A nanobody against the proteasome lid subunit RPN8/RPN11

The surface this nanobody covers is largely one long loop of mixed aromatic and charged residues, bordered by helical segments and a few hydrophobic side chains from the strands. It belongs to a Bacillaceae protein described as proteasome lid subunit RPN8/RPN11, which contains a Jab1/MPN metalloenzyme (JAMM) motif.

Target sequence, possibly a single domain: MDNHLKTIYLPAYIEKKMIQHTRECLPYETCGLLSGTTNHITSIWELESEIKHRYRYFVSKEKVDKTMEAVESKREQVLAIYHSHPTAQPVPSKEDILHHPEPQICMLIVSLQAEPVVWQGYTIADGQYYHRPIVIV

Starting nanobody: QVKLEESGGGLVQAGRSLRLSCAASEHISGDSVIGWFRQAPGKERESVAVIFLDDGEISYADSVKGRFTISRDNAKKTLYLQMNSLKPEDTAVYYCAAFDGGIFYKDSWGQGTQVTVSS

Folding the sequences together gives this model.
């Protein structure tokens, strides 16, 4: 489990795209994928939720599969999944923890409840969440 | 994977009603979402009405609130959409769908049923 606490490097231009995407989807939750190699993020993949909801999101398998094919074609791996909290703190909900796929994938939550926008990275393991270091590069 | 089959679509005059049915091959429960979605020509698919099975919350698109009602019959494994006061803008292919959890879980979609509302 120690590998799931390693620092992730996030390029500033990708951070900006992520925040912009979550703002554009207000007042609803949205999500996306961050991919790269080892622990360096190099690509962002904005996703569209099948529902318009303030605290829930779902993405169709078709959209995820197409995105995963694109990630694989770049020889990258998903390093983080981000989603937004339009009116809540950037802290995982019970549903966020339950539905997170794997401990090595970072959960990144963008909170839009106030300005400036804040976000936080987490490792999800054994039904619990832990802060995960993310460095802007 | 659950199989979903829609029925009840057709051509109808504005102001009239239709009832769509979605038969499921097995019972859907847990923290799944089940509902109706539609896609009009040249537009992206949108949610119409969904039920969140974990707490029973029902959510409608603003454009159909007060006119459409989603319901289910668990004994028959069937989801319904009652569509009243239909408008030409409701013309679309309507899909029944079920989602299991977040991004990397399974979903199931029906083949779709055409609803055409004439003015």
């Amino acid at each position: 489990m120690d590998n799931h606490l390693k620092t992730i490097y996030l390029p500033a231009y990708i951070e900006k795209k992520m925040i912009q995407h979550t703002r554009e989807c207000l007042p609803y939750e949205t999500c996306g994928l961050l991919s790269g190699t080892t622990n360096h993020i190099t690509s962002i993949w904005e996703l569209e939720s099948e529902i318009k909801h303030r605290y829930r999101y779902f993405v169709s398998k078709e959209k995820v599969d197409k995105t995963m094919e694109a990630v694989e074609s770049k020889r990258e791996q998903v390093l983080a999944i981000y989603h937004s909290h339009p009116t809540a703190q950037p802290v995982p909900s019970k549903e966020d923890i339950l539905h997170h796929p794997e401990p090595q994938i970072c959960m990144l939550i963008v909170s839009l409840q106030a300005e400036p926008v804040v976000w936080q990275g987490y490792t999800i393991a054994d039904g619990q969440y832990y802060h995960r270091p993310i460095v802007i590069v | 994977q659950v199989k979903l089959e829609e029925s009840g679509g057709g051509l109808v005059q504005a102001g009239r009603s239709l009832r769509l049915s979605c038969a499921a091959s097995e019972h859907i429960s847990g923290d799944s979402v089940i509902g109706w979605f539609r896609q009009a020509p040249g537009k992206e698919r949108e949610s119409v009405a969904v039920i969140f099975l974990d707490d029973g919350e029902i959510s409608y698109a603003d454009s159909v609130k007060g006119r459409f009602t989603i319901s289910r019959d668990n004994a028959k494994k069937t989801l319904y959409l009652q569509m009243n006061s239909l408008k030409p803008e409701d013309t679309a292919v309507y899909y029944c769908a079920a989602f299991d959890g977040g991004i990397f879980y399974k979903d199931s979609w029906g083949q779709g049923t055409q609803v055409t509302v004439s003015s």

All structures and changes in binding here are computed, and none is confirmed by measurement. Numbering runs sequentially along each chain and follows no antibody scheme. At the outset, the binder's CDR2 gathers around target R56, its CDR3 reaches from target F58 toward V64 and I81, and its framework lies against target E50 and I51. Each variant is made from the best design so far, the parent, and compared with it.

1. The variant with D to Y at position 31, V to K at 33 and F to I at 99 is expected to bind far more weakly than the parent. In CDR1, Y31 gives up target L98, while K33 sets a charge against target F58. In CDR3, I99 keeps F58 but loses target E50, as does framework F37. No single mutation can be blamed, and the parent stays.

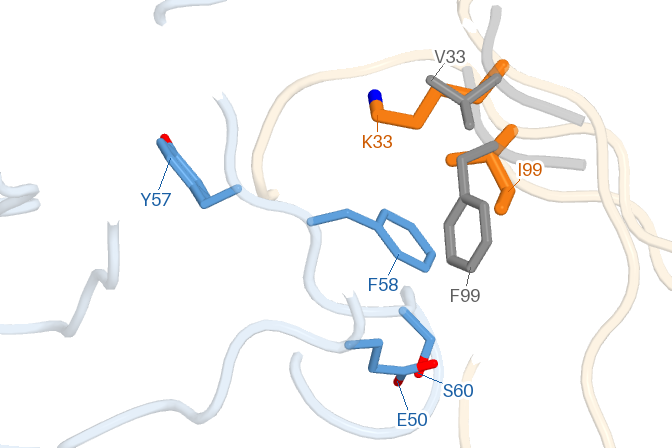
F to I at 99 and V to K at 33, with old side chains gray, new ones orange, and target E50, Y57, F58 and S60 blue. These views use one predicted model apiece and draw its polar contacts as dashes; the text counts only contacts that most of the models share.

2. G to S at position 30 is classed as neutral for predicted affinity. Neither residue at this CDR1 position makes lasting contact with the target, and the mutation is not kept.

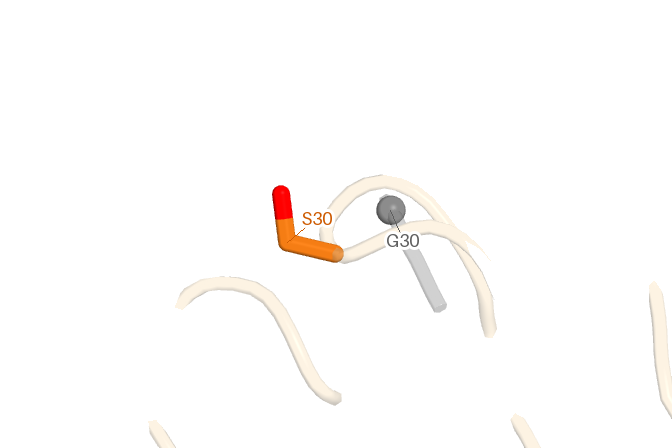
G to S at 30, with no target residue near enough to draw.

3. The predicted effect of F to S at position 104 is a large improvement in binding. The CDR3 phenylalanine sits among target L33, V64, M68, I81 and P101. Serine instead lies against target F58 and S60 and forms a backbone hydrogen bond with V59. Binder D100 replaces Y105 against target H99, and framework W109 gains F58. Removing the ring probably lets CDR3 settle along the target loop, outweighing the lost hydrophobic contact. This becomes the parent.

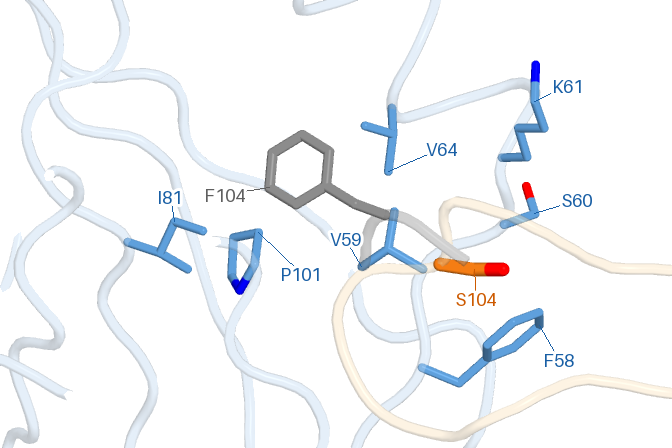
F to S at 104, with target F58, V59, S60, V64, I81 and P101.

4. With D to H at position 100 and Y to L at 105, modelled binding improves. Binder H100 keeps the contact with target H99 without the negative charge. L105 meets target P101, whereas the tyrosine only grazed target K61, and binder D31 slips off target L98. Either CDR3 mutation could be responsible, and both are carried forward.

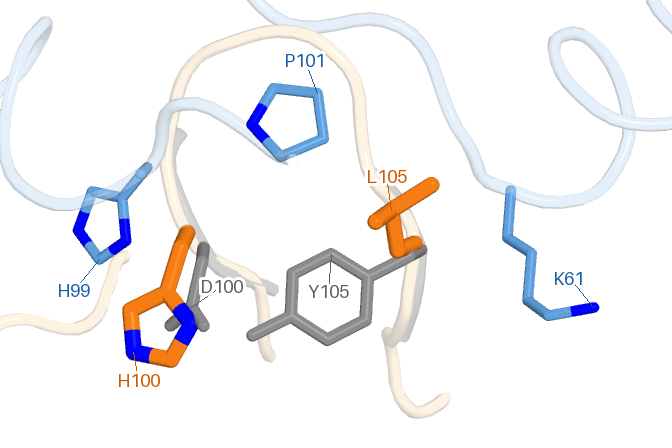
D to H at 100 and Y to L at 105, near target K61, H99 and P101.

5. The variant with S to M at position 32 is predicted to bind on par with the parent. Neither side chain engages the target. Neighbouring binder D31 gains a hydrogen bond to target H99 without evident benefit, so the parent stands.

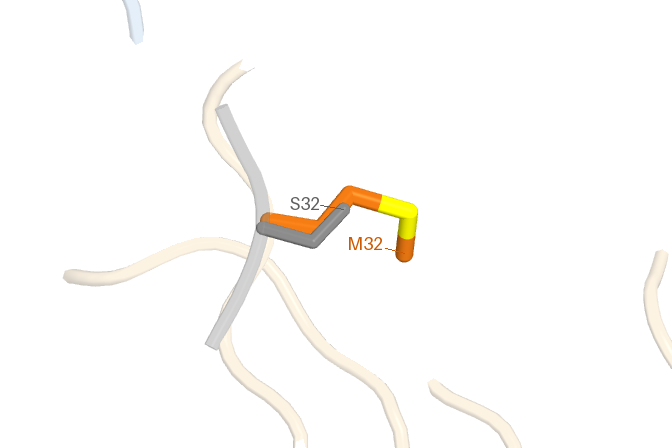
S to M at 32, with no target residue within drawing range.

6. H to Y at position 100, G to A at 101 and S to T at 104 together count as neutral for computed affinity. Y100 stays on target H99, and A101 reaches target E95. T104 leaves target F58, S60 and the V59 backbone for H99, while binder L105 moves from target P101 to K61 and V64. Gains and losses may cancel, and nothing is kept.

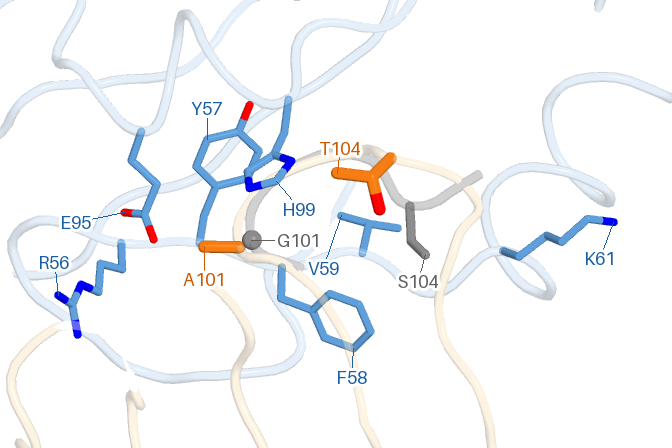
S to T at 104 and G to A at 101, with target F58, V59, E95 and H99.

7. The predicted effect on binding of S to M at position 32 with D to S at 54 is neutral. M32 again finds no partner. In CDR2, D54 forms a salt bridge with target R56 but sits near the like charge of target E95, whereas serine hydrogen-bonds to both. Losing an attraction along with a repulsion looks like an even trade, and the parent is unchanged.

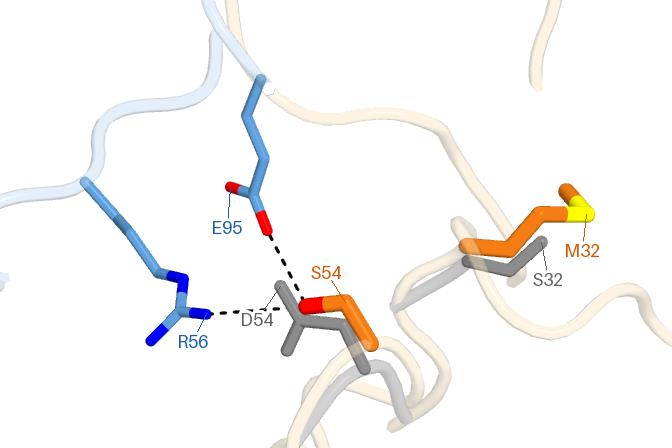
D to S at 54 and S to M at 32, with target R56 and E95.

8. With D to N at position 31 and S to W at 104, predicted binding suffers badly. Position 31 remains marginal to the interface. Tryptophan returns to target V64, I81 and P101, where the original phenylalanine sat, and forfeits the V59 backbone bond, while binder L105 shifts from P101 to target H99. This supports the idea that a large ring at 104 misplaces the loop. The variant is dropped.

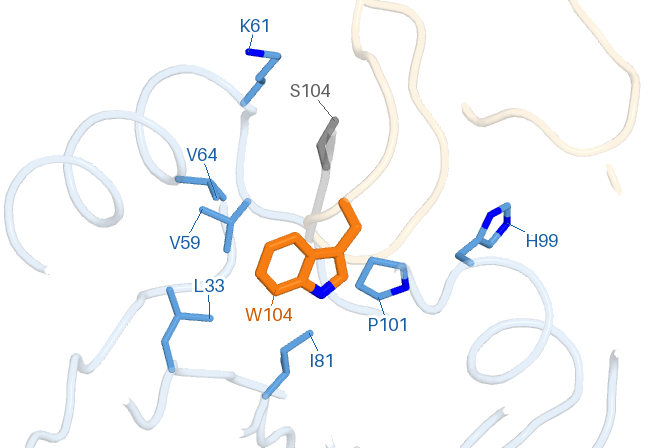
S to W at 104, with target V59, V64, I81 and P101.

9. The variant with K to N at position 106 is expected to bind much like the parent. Both side chains merely brush target K61, so the charge here seems to matter little. Lysine stays.

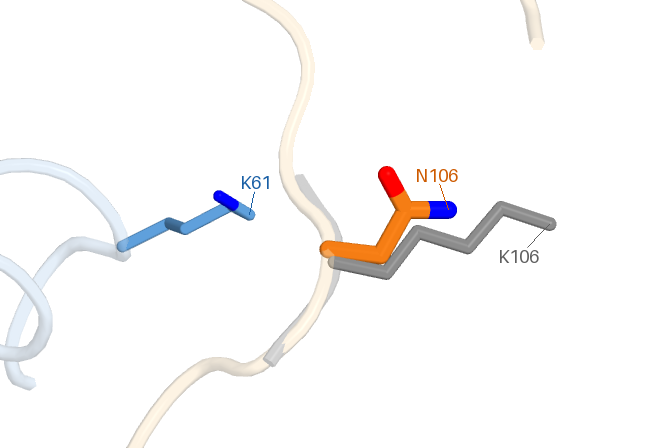
K to N at 106, beside target K61.

10. F to Y at position 52, E to T at 57 and G to K at 102 are classed together as sharply reducing predicted affinity. Y52 retains the old ring's contacts and adds target F58, but T57 loses the hydrogen bonds to target H53 and Y55 and the salt bridge to R56. K102 gains a salt bridge with target D96 yet loses the backbone bond to target Y57, and binder H100 leaves target H99. The broken polar contacts plausibly dominate, and the parent is retained.

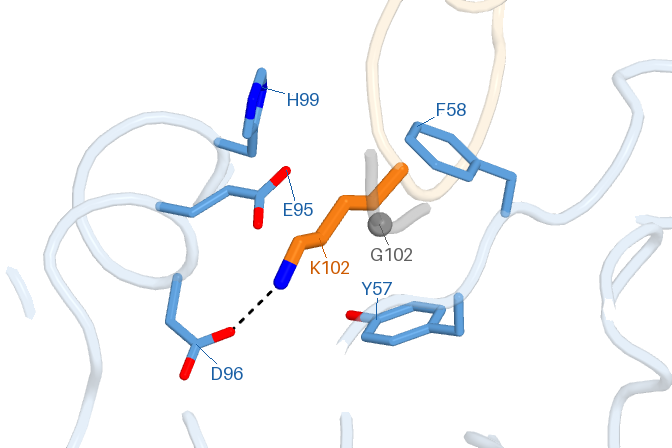
G to K at 102, with target Y57, E95, D96 and H99.

11. The computed effect of I to M at position 103, S to Q at 104 and K to Y at 106 is a reduction in binding. Methionine extends to target C31, G32, L33 and L47 but leaves Y57. Q104 preserves serine's contacts and adds target K61, which Y106 only skims, and binder L105 loses target P101. Reaching more of the target evidently need not mean fitting it better, and none of these is kept.

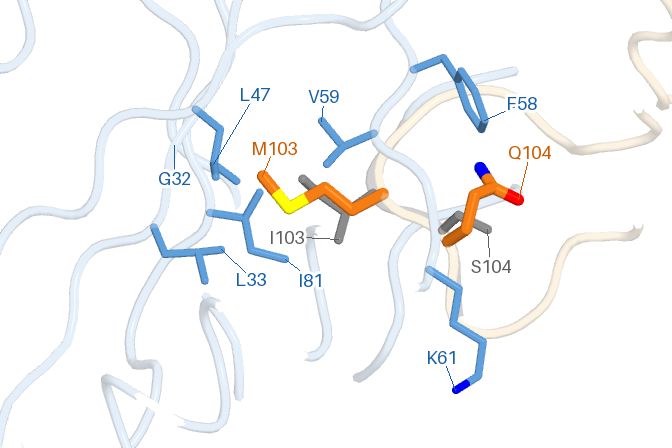
I to M at 103 and S to Q at 104, with target L33, L47, F58, V59 and K61.

12. With I to P at position 28, D to S at 54 and G to L at 101, predicted binding improves. Position 28 stays off the target, and S54 again hydrogen-bonds to target R56 and E95. Leucine rests against those same residues, where glycine offered almost nothing. Binder D31 regains target L98, while L105 loses target P101. Since S54 made no difference in variant 7, leucine is a plausible contributor, though it is never tested alone. All three mutations pass into the new parent.

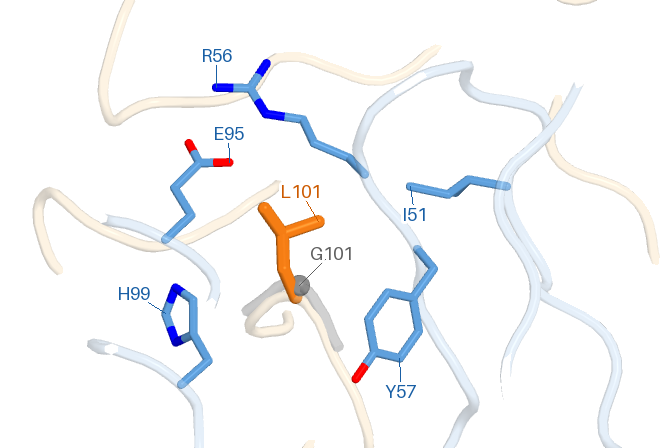
G to L at 101, with target R56, Y57, E95 and H99.

13. The variant with F to D at position 52, L to R at 101 and K to H at 106 is predicted to bind far more weakly. D52 forms a salt bridge with target R56 but abandons I51 and H53. R101 brings a positive charge close to R56, binder S54 loses its bond to target E95, and H106 has no stable partner. Lost aromatic packing and charge repulsion are both likely costs, and the parent stays.

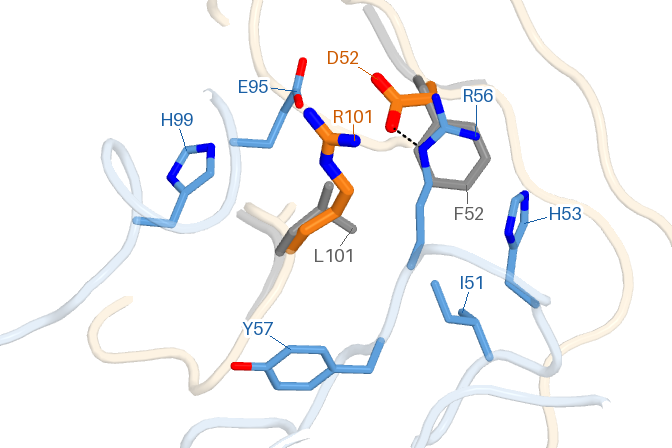
L to R at 101 and F to D at 52, with target I51, H53, R56 and E95.

14. F to T at position 99 is classed as lowering predicted affinity. Threonine still touches target F58, and binder S104 gains a hydrogen bond to the target V59 backbone, but framework F37 loses target E50. A small polar side chain presumably covers F58 less well than a ring does. Phenylalanine is retained.

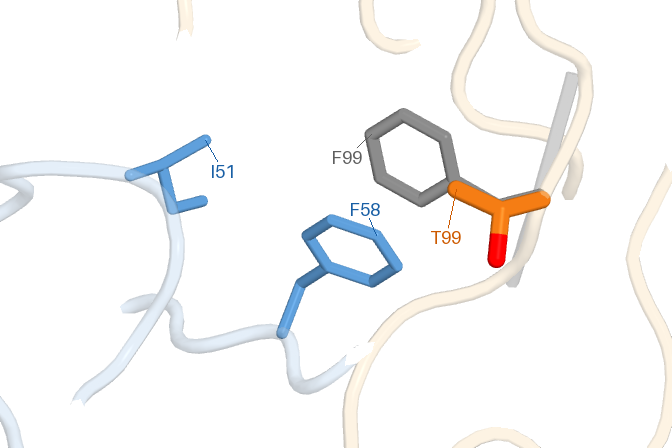
F to T at 99, beside target I51 and F58.

15. The modelled effect of F to I at position 99 with I to P at 103 is weaker binding. I99 still meets target F58, but proline keeps only target Y57, withdrawing from V59, V64 and I81. Vacating that hydrophobic patch probably hurts, though the missing ring at 99 may contribute. Neither mutation is kept.

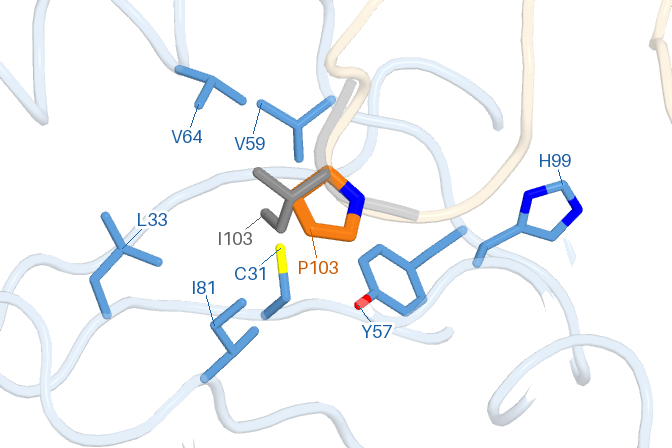
I to P at 103, with target Y57, V59, V64 and I81.

16. With F to L at position 52, E to I at 57 and I to L at 103, predicted binding suffers. L103 reaches the same target residues as isoleucine, which points toward CDR2 as the cause. There L52 loses target I51 and H53, and I57 cannot make glutamate's polar bonds to target H53, Y55 and R56. The parent stands.

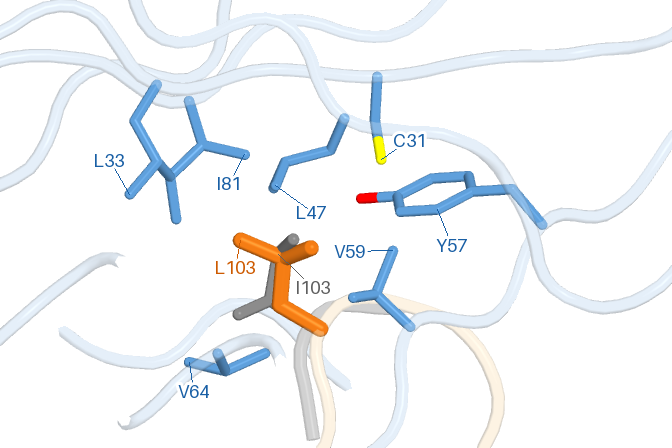
I to L at 103, with target Y57, V59, V64 and I81.

17. The variant with D to T at position 31 and G to Q at 102 is expected to bind more weakly. T31 loses target L98 and H99. Q102 keeps the backbone bonds to target Y57 and V59 and adds contacts, including a hydrogen bond to D96. The cost may lie at 31 or in losing glycine's backbone freedom, which the contacts cannot settle. The variant is set aside.

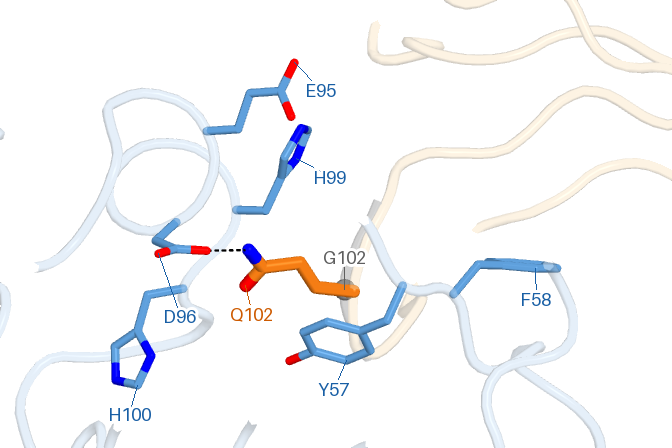
G to Q at 102, with target Y57, D96 and H99.

18. F to R at position 99 is classed as greatly reducing predicted affinity. The complex cannot be modelled reliably, so there are no new contacts to interpret. A charge is probably poorly tolerated where the ring lay against target F58, and the parent is kept.

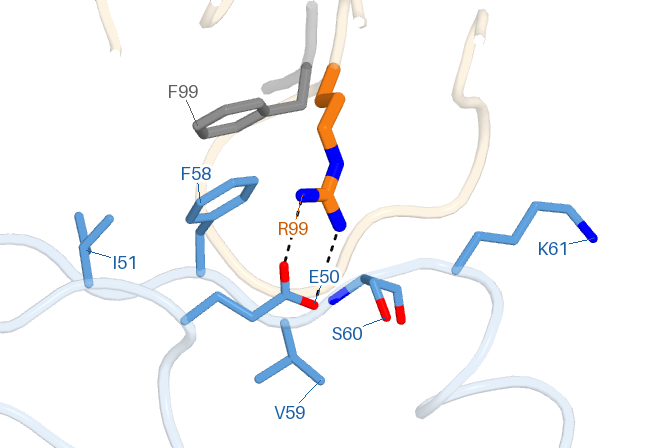
F to R at 99, with target E50, I51, F58 and S60.

The best design overall is variant 12, predicted to bind far better than the start and modelled with a confident interface. It carries I to P at 28, D to S at 54, D to H at 100, G to L at 101, F to S at 104 and Y to L at 105.

Final nanobody: QVKLEESGGGLVQAGRSLRLSCAASEHPSGDSVIGWFRQAPGKERESVAVIFLSDGEISYADSVKGRFTISRDNAKKTLYLQMNSLKPEDTAVYYCAAFHLGISLKDSWGQGTQVTVSS

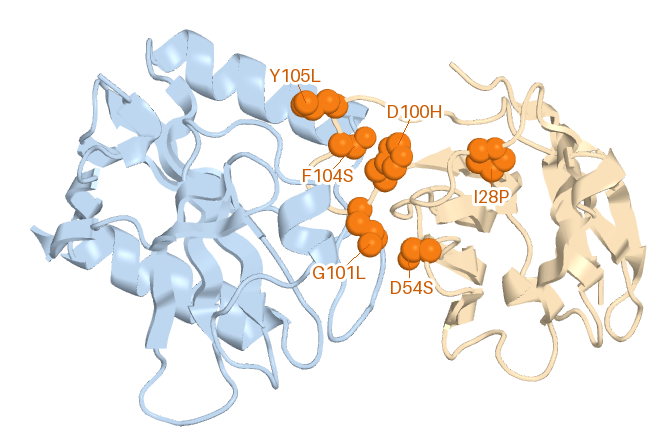
The final complex, with the target pale blue, the binder pale orange and side chains that differ from the start as orange spheres.

The predictions favor a binder whose CDR3 runs backbone to backbone with target Y57 and V59. That goes with glycine at binder position 102 and a small residue at 104, where serine gives the only gain traced to a single mutation. Around this pairing they favor an aromatic ring at 99 against target F58, and a branched hydrophobic side chain at 103 against target Y57, V59, V64 and I81. Histidine at 100 and leucine at 101 suit the edge formed by target H99, E95 and R56, though each arrives with other mutations.

In CDR2, the preferred arrangement is an aromatic residue at 52 across target I51, H53 and R56, glutamate at 57 bonding to target H53, Y55 and R56, and either serine or aspartate at 54. Binder D55 and the framework contacts around target E50 also take part but are never mutated. The predictions argue against bulky aromatics at 104, polar or charged residues at 99 and, less cleanly, a positive charge at 101 or side chains that give up the contacts at 52, 57 and 103.